# Minibinder variants against methylated-DNA--protein-cysteine methyltransferase

The target was a bacterial methylated-DNA--protein-cysteine methyltransferase.

Target sequence: MLVAGLESPVGPLWLTEEDGRLVALDRTCPSPDPACCPPGGIALPGQPVASPLLQEAREQLAAYFAGRLRRFDLPLAPRGTPFQLRVWRALQDIPYGRTCSYSELAAAVGSPRACRAVGQANGRNPLMIVIPCHRVIAAGGGLGGYSGGLDIKRFLLRLEAGLPMPEDR

Starting binder sequence: QPLTQEDREFAEGMENLIRWMLEDPQLARNQDPRQEEEEYREFRALARKFPGNRRIRRLMRLLRALYRRHQQ

Predicted starting complex, target first:
């Protein structure tokens, strides 16, 4: 298991790699005591990382937050139930700058009768941002929920929509 | 008879949701009773379609117990 931190406009983010694939991207460092890890196991924000994958992921995330990247190209291996994996796969089909409702996502995964289960699977996404669970909203246009916090969800949606600052209007 | 793909996917989704509700009492107290009633009715229909399926029967019993808490 390899871990790297990243500074971002939404605070520190933590990437986890296993077997050459990303398995987590979260606001919480997965190690409870990063000072106890062997050298090269965890790279704090701003520290060099030996892993080519974690270095590439940092670069793509930086480009995304700069508004210069619209599609991530990273090897992912999220762990979950077969149902969760289908939901997370369907999320990756929602284009940058677009949204869908929870019921539309449920229909897309072949489970229109399980909208609440789909919403819960969406919120349990282990790879925030890269698997775009923030692009799912309530049918009335409300944000619904977001495990990373609604402030982050609102930020990501505004970023992808290209909304100007108030003084730019 | 085997489940259709859609029935299988619905059962899998509901199994995940039931497990999560058993693990987290806050989730079991969800605030949208119309959605709970619809999900209950749909899963009850699935259980009636496959009355010999032990897994679906167990899930229906658990869902009925969870749903009863919110019928008051």
């Amino acid at each position: 298991m390899l871990v790297a931190g990243l500074e971002s406009p939404v605070g520190p983010l933590w990437l986890t790699e296993e077997d050459g694939r990303l398995v987590a991207l979260d606001r919480t460092c997965p190690s409870p005591d990063p000072a106890c890890c062997p050298p090269g196991g965890i790279a704090l924000p701003g520290q060099p990382v030996a892993s080519p994958l974690l270095q590439e992921a940092r670069e793509q995330l930086a480009a995304y937050f700069a508004g210069r990247l619209r599609r991530f190209d990273l090897p992912l291996a999220p762990r979950g139930t077969p149902f969760q994996l289908r939901v997370w796969r369907a999320l990756q089909d929602i284009p940058y700058g677009r949204t869908c409702s929870y019921s539309e996502l449920a229909a897309a995964v072949g489970s229109p009768r399980a909208c609440r289960a789909v919403g819960q699977a969406n919120g349990r996404n282990p790879l925030m941002i890269v698997i775009p669970c923030h692009r799912v909203i309530a049918a009335g246009g409300g944000l619904g929920g977001y495990s990373g916090g609604l402030d982050i969800k609102r930020f990501l949606l505004r970023l992808e929509a290209g909304l100007p600052m108030p003084e730019d209007r | 008879q085997p489940l259709t793909q859609e029935d299988r996917e619905f059962a899998e989704g509901m199994e995940n949701l039931i497990r999560w509700m058993l693990e987290d009492p806050q989730l079991a107290r969800n605030q949208d009773p119309r959605q709970e009633e619809e999900e209950y009715r749909e899963f009850r229909a699935l259980a009636r379609k496959f009355p010999g399926n032990r897994r679906i029967r167990r899930l229906m019993r658990l869902l009925r117990a969870l749903y009863r808490r919110h019928q008051q």

All structures and binding effects described here were predicted by computation, and none was measured.

## 1. Position 17

Mutating binder leucine 17 to valine was predicted to destabilize the complex greatly relative to the starting design, the first parent. Leu17, in helix 1, had rested against target Arg116 and Ala117, whereas the mutant could not be placed reliably. The shorter valine, which also favors helices less, may have failed to reach this surface.

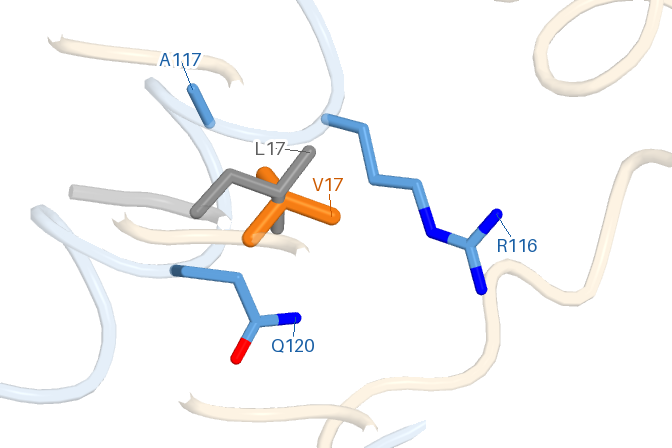
Binder leucine 17 to valine, with the old side chain in gray, the new one in orange and target Arg116, Ala117 and Gln120 in blue. In every panel, a dashed line is a polar contact in that particular model; the description keeps to bonds found in a majority of the models.

## 2. Positions 20 and 27

Changing binder tryptophan 20 to leucine and leucine 27 to phenylalanine was expected to reduce affinity sharply. Trp20 had covered target Gln84, Gln120, Ala121 and Arg124, while binder Leu27, in helix 2, had touched target Gln120 and made a backbone hydrogen bond to Arg116. No dependable binding mode remained, and the effects of the two mutations could not be separated.

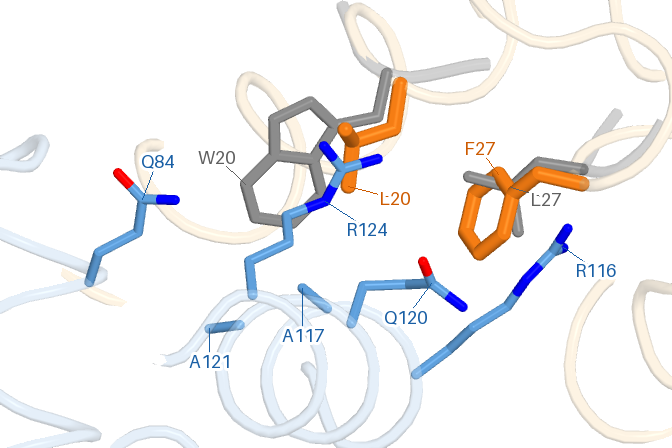
Binder tryptophan 20 to leucine and leucine 27 to phenylalanine, overlaid on the parent's pose near target Gln84, Arg116, Gln120 and Arg124.

## 3. Position 39

Binder glutamate 39 to tryptophan gave a mutant far less likely to bind, by the model. Glu39, in helix 3, had lain against target Arg116, and the mutant's placement was uncertain. A bulky neutral ring probably suited this positively charged surface less well than a carboxylate.

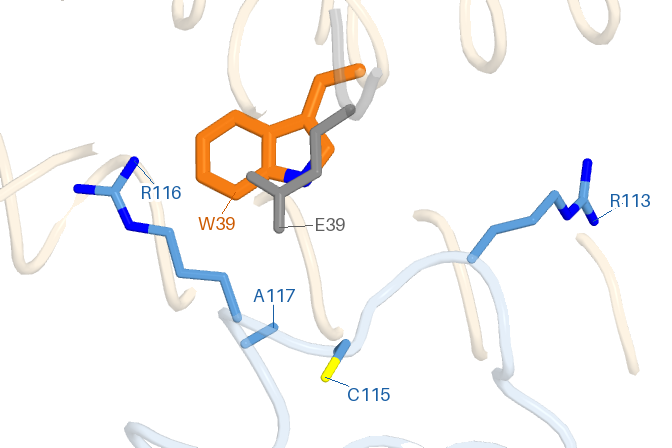
Binder glutamate 39 to tryptophan, overlaid on the parent's pose near target Arg113, Cys115, Arg116 and Ala117.

## 4. Positions 39 and 42

A binder combining glutamate 39 to alanine with glutamate 42 to aspartate was predicted to bind much more weakly. These glutamates had contacted target Arg116 and Arg113, respectively, and no well-defined complex emerged without them. Alanine removed a charge that aspartate preserved, making position 39 the more plausible cause, although this mutant did not isolate it.

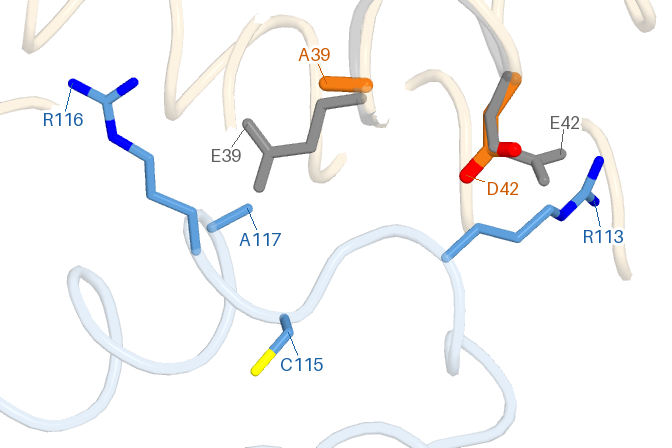
Binder glutamate 39 to alanine and glutamate 42 to aspartate, superimposed on the parent's pose beside target Arg113 and Arg116.

## 5. Positions 10 and 36

Together, binder phenylalanine 10 to alanine and glutamate 36 to arginine were predicted to destabilize the complex severely. Phe10 had leaned on target Arg113 and Ala114, while binder Glu36 had lacked a consistent partner. The mutant's orientation was unresolved. Either the loss of aromatic packing or an added positive charge near the target's arginines could have contributed.

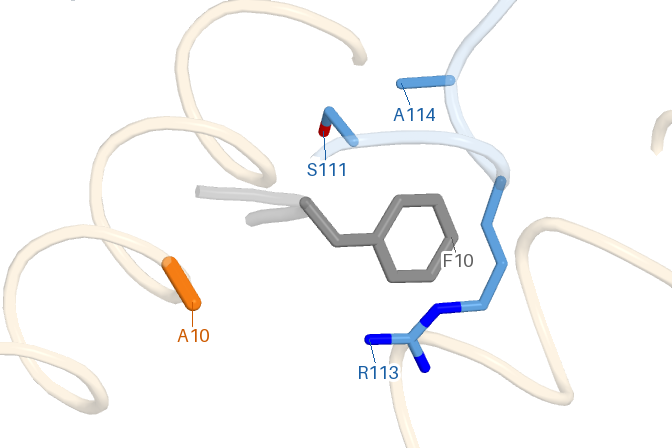
Binder phenylalanine 10 to alanine, overlaid on the parent's pose near target Ser111, Arg113 and Ala114.

## 6. Position 20

Binder tryptophan 20 to glutamine was expected to reduce affinity greatly. The indole had spanned the target's helical surface at Gln84, Gln120, Ala121 and Arg124, and no reliable arrangement was found without it. A smaller, flexible, polar side chain presumably could not replace that broad face.

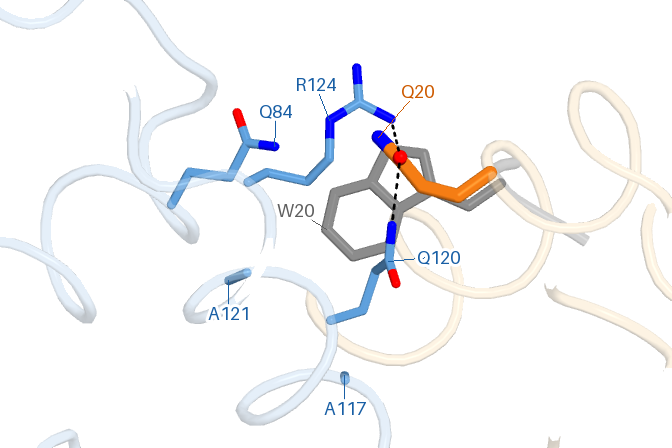
Binder tryptophan 20 to glutamine, with target Gln84, Ala117, Gln120, Ala121 and Arg124.

## 7. Positions 6 and 9

Mutating binder glutamate 6 to proline and glutamate 9 to tyrosine was predicted to stabilize the complex greatly, and this mutant became the parent. Glu6 had only grazed target Gly110, Pro112 and Arg113, whereas the proline made a backbone hydrogen bond to Arg113. Binder Tyr9 gave up the salt bridge to target Arg86 but still lay against it, kept the backbone hydrogen bond to target Ser111 and added contact with Gly110.

Elsewhere, binder Glu36 gained contact with target Arg116, binder Glu39 gained a hydrogen bond to the backbone of target Cys115, and binder Leu27 lost its backbone hydrogen bond to target Arg116. Proline may have steadied the start of helix 1 while tyrosine covered more of the target loop, but neither was tested alone.

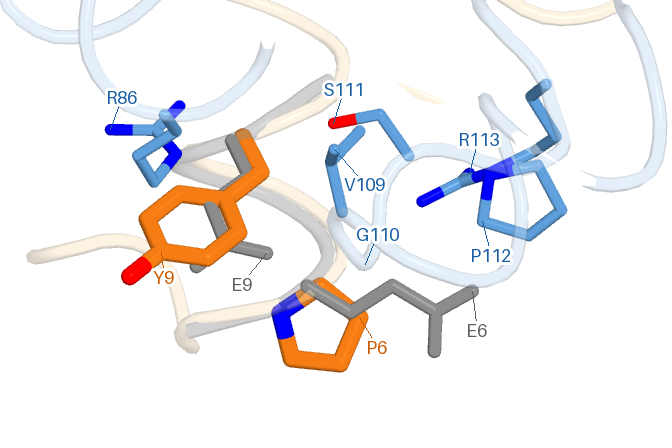
Binder glutamate 6 to proline and glutamate 9 to tyrosine, with target Arg86, Gly110, Ser111 and Arg113.

## 8. Positions 9 and 39

Reverting binder tyrosine 9 to glutamate while changing glutamate 39 to leucine made binding far less likely, by the model. In the new parent, Glu39 had touched target Ala114 and Arg116, formed a salt bridge with Arg116 and hydrogen-bonded to the target backbone at Cys115 and Arg116. The mutant could not be positioned with confidence. Leucine's side chain could supply none of those polar bonds, although removing the tyrosine ring from target Arg86 and Gly110 may also have mattered.

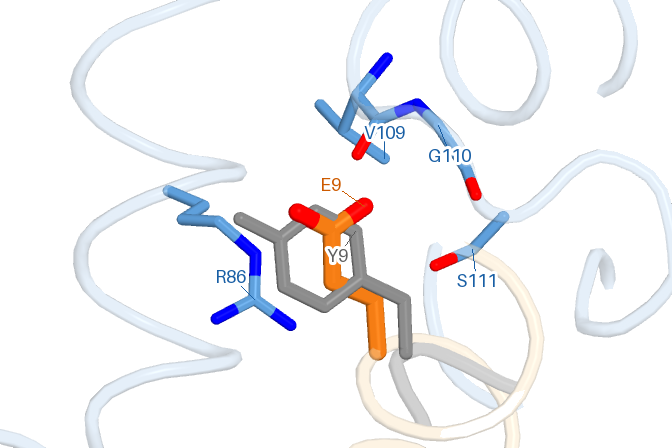
Binder tyrosine 9 to glutamate, superimposed on the parent's pose beside target Arg86, Val109, Gly110 and Ser111.

## 9. Position 12

With glutamate 12 changed to leucine, the binder was predicted to bind much more weakly. A salt bridge with target Arg86 gave way to nonpolar contact with target Phe83, and binder Tyr9 gained a hydrogen bond to that arginine. These additions apparently did not compensate for the lost charge pair.

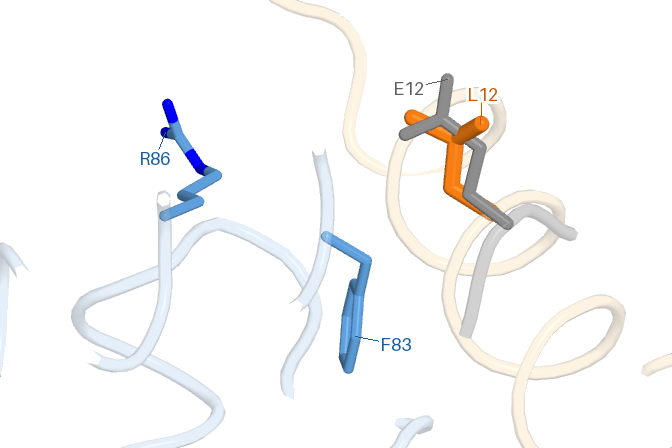
Binder glutamate 12 to leucine, with target Phe83 and Arg86.

## 10. Positions 9 and 36

Binder tyrosine 9 to asparagine, paired with glutamate 36 to tryptophan, was expected to reduce affinity. Asn9 kept the contacts with target Gly110 and Ser111 and added a hydrogen bond to the Gly110 backbone, but no longer reached Arg86. Binder Trp36 touched target Arg116 without the former salt bridge. Binder Gln31 also met that arginine, while binder Glu39 lost its bond to the target Cys115 backbone. Poorer engagement of either target arginine might explain the decline.

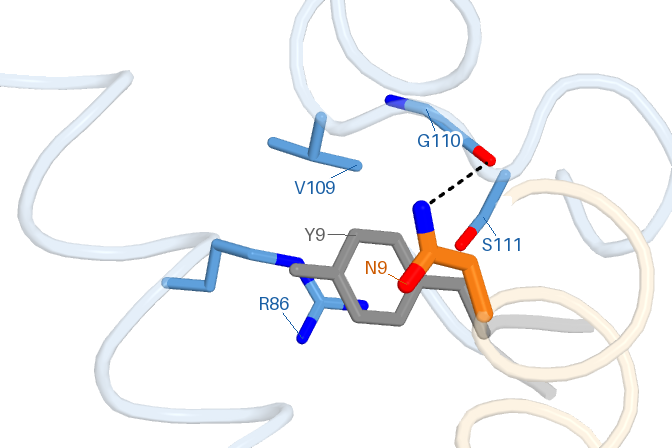
Binder tyrosine 9 to asparagine, with target Arg86, Val109, Gly110 and Ser111.

## 11. Position 42

Binder glutamate 42 to aspartate left predicted affinity essentially unchanged, and the parent was retained. Both side chains rested against target Arg113, suggesting that a shorter acid sufficed. This also pointed to position 39 as the problem in mutant 4, although that mutant had a different parent.

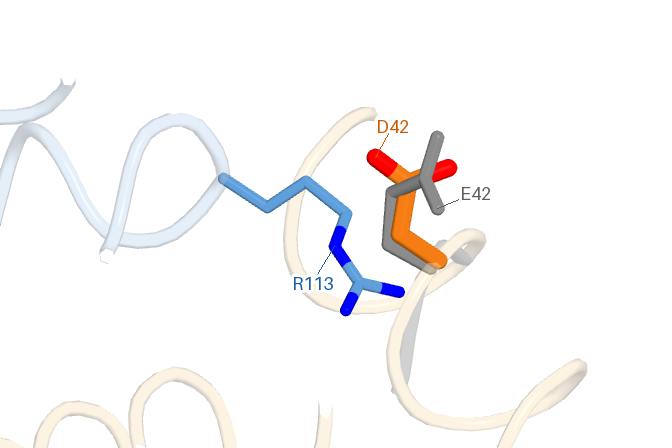
Binder glutamate 42 to aspartate, with target Arg113.

## 12. Positions 17 and 40

Changing binder leucine 17 to tyrosine and tyrosine 40 to serine was predicted to destabilize the complex strongly. Leu17 had fitted against target Arg116 and Ala117, whereas binder Tyr40 had only brushed the arginine. No trustworthy placement resulted. The larger ring at position 17 may have crowded the interface, or the serine may have loosened the binder's own packing.

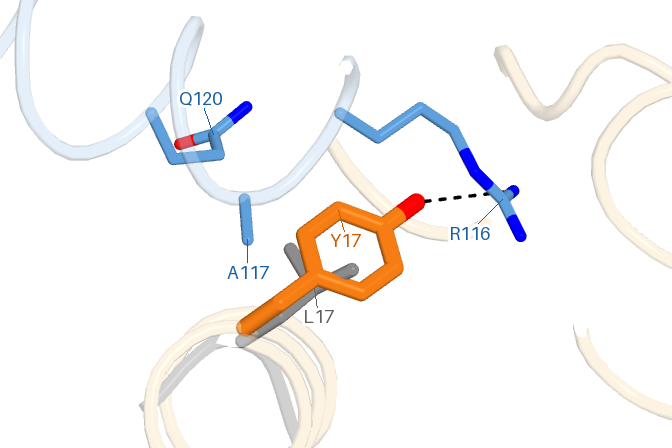
Binder leucine 17 to tyrosine, with target Arg116, Ala117 and Gln120.

## 13. Positions 6 and 39

A binder carrying proline 6 to valine and glutamate 39 to tyrosine was far less likely to bind, by the model. Pro6 had made a backbone hydrogen bond to target Arg113, and binder Glu39 had bonded to target Cys115 and Arg116. The mutant's geometry was uncertain. Loss of the carboxylate fitted the earlier results at position 39, but a cost from valine could not be excluded.

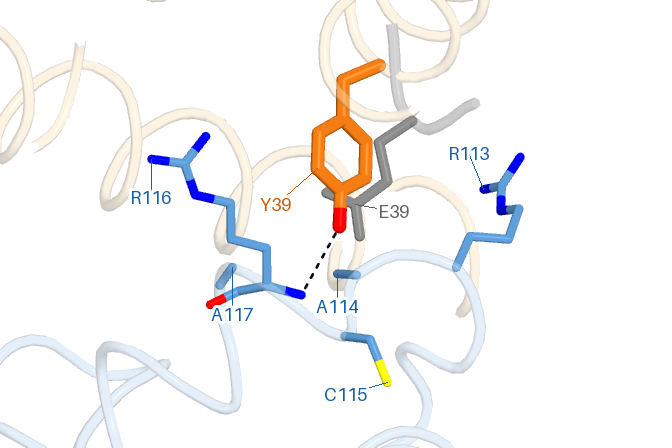
Binder glutamate 39 to tyrosine, with target Arg113, Ala114, Cys115 and Arg116.

## 14. Positions 20 and 35

Binder tryptophan 20 to tyrosine and glutamine 35 to alanine were together expected to reduce affinity sharply. Trp20 had covered the patch around target Ala121, and binder Gln35 had flanked target Arg116. No convincing complex was obtained. The smaller aromatic ring may have been inadequate, although the truncation at position 35 confounded this reading.

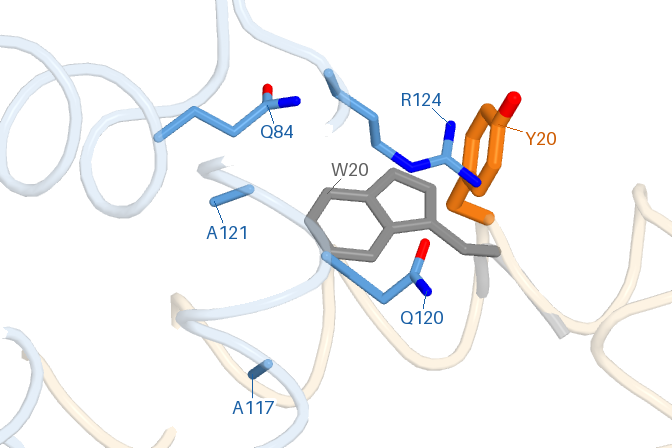
Binder tryptophan 20 to tyrosine, overlaid on the parent's pose near target Gln84, Gln120, Ala121 and Arg124.

## 15. Position 39

Binder glutamate 39 to tryptophan, now in the parent containing Pro6 and Tyr9, was again predicted to destabilize the complex greatly. It removed the carboxylate that had paired with target Arg116 and bonded to the adjacent backbone, leaving no reliable binding mode. The mutations in helix 1 evidently could not offset this substitution.

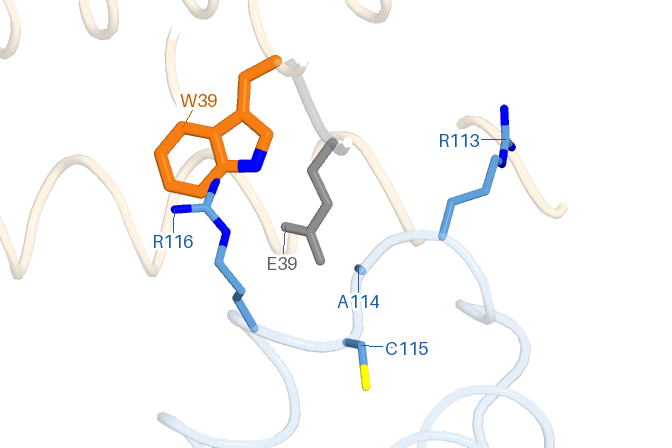
Binder glutamate 39 to tryptophan, superimposed on the parent's pose beside target Arg113, Ala114, Cys115 and Arg116.

## 16. Position 60

Mutating binder methionine 60 to phenylalanine was expected to enhance affinity, and the mutation was carried forward. Neither residue, in helix 4, touched the target consistently, so direct contacts did not explain the gain. Binder Met14, Trp20 and Glu39 acquired contacts with target Ala114, Ala117 and Arg113, respectively, while binder Glu36 lost its salt bridge with target Arg116. Phenylalanine may have acted indirectly by adjusting how the binder's helices packed.

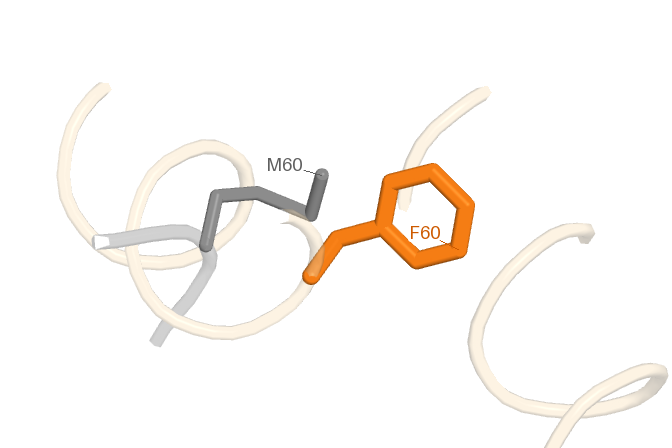
Binder methionine 60 to phenylalanine, with no target residue near enough to be drawn.

## 17. Position 31

A binder with glutamine 31 changed to tryptophan was predicted to bind more weakly than its Phe60 parent. This loop position exchanged a hydrogen bond to target Arg116 for simple packing against it, and binder Glu39 lost contact with target Arg113 and Ala114. The bulky ring may have disturbed the fit of helix 3 as well as removing a polar bond.

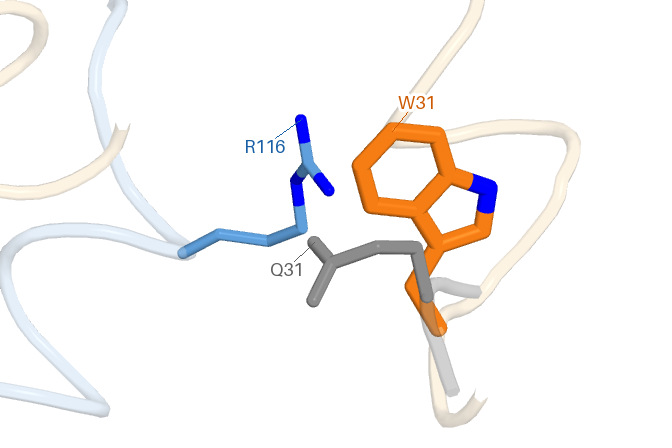
Binder glutamine 31 to tryptophan, with target Arg116.

## Final design and target preferences

Mutant 16 was the best design and was predicted to bind far more tightly than the starting binder, through a confidently modelled interface. It carried glutamate 6 to proline, glutamate 9 to tyrosine and methionine 60 to phenylalanine.

Final binder sequence: QPLTQPDRYFAEGMENLIRWMLEDPQLARNQDPRQEEEEYREFRALARKFPGNRRIRRLFRLLRALYRRHQQ

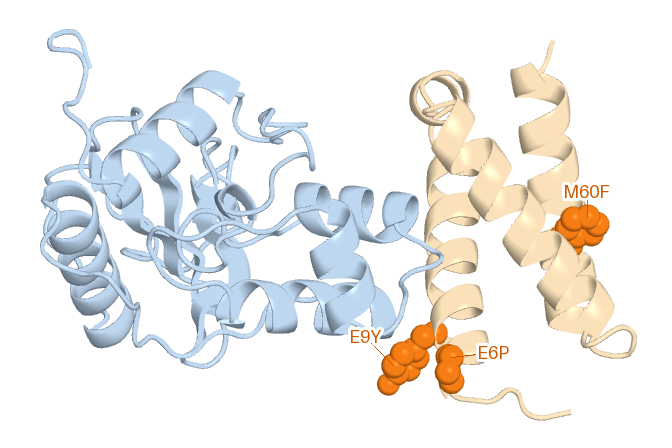
The whole final complex, with the target in pale blue, the binder in pale orange and side chains differing from the start as orange spheres.

The predictions favored acidic binder residues facing the target's arginines. Binder Glu39 engaged both target Arg116 and the nearby backbone, and binder Glu12 paired with target Arg86. Beside target Arg113, binder position 42 accepted either acid, while binder Asp7 formed a salt bridge that was never tested by mutation.

Along binder helix 1, the predictions favored a broad tryptophan at position 20 and leucine at position 17. Phe10, Pro6 and Tyr9 were also preferred, though only on the evidence of double mutants. Away from the interface, phenylalanine was favored over methionine at position 60.

The models argued against shrinking binder Leu17 or Trp20, and against exchanging the polar groups of binder Glu12, Gln31 or Glu39 for hydrophobic bulk, even where the replacement still touched the target.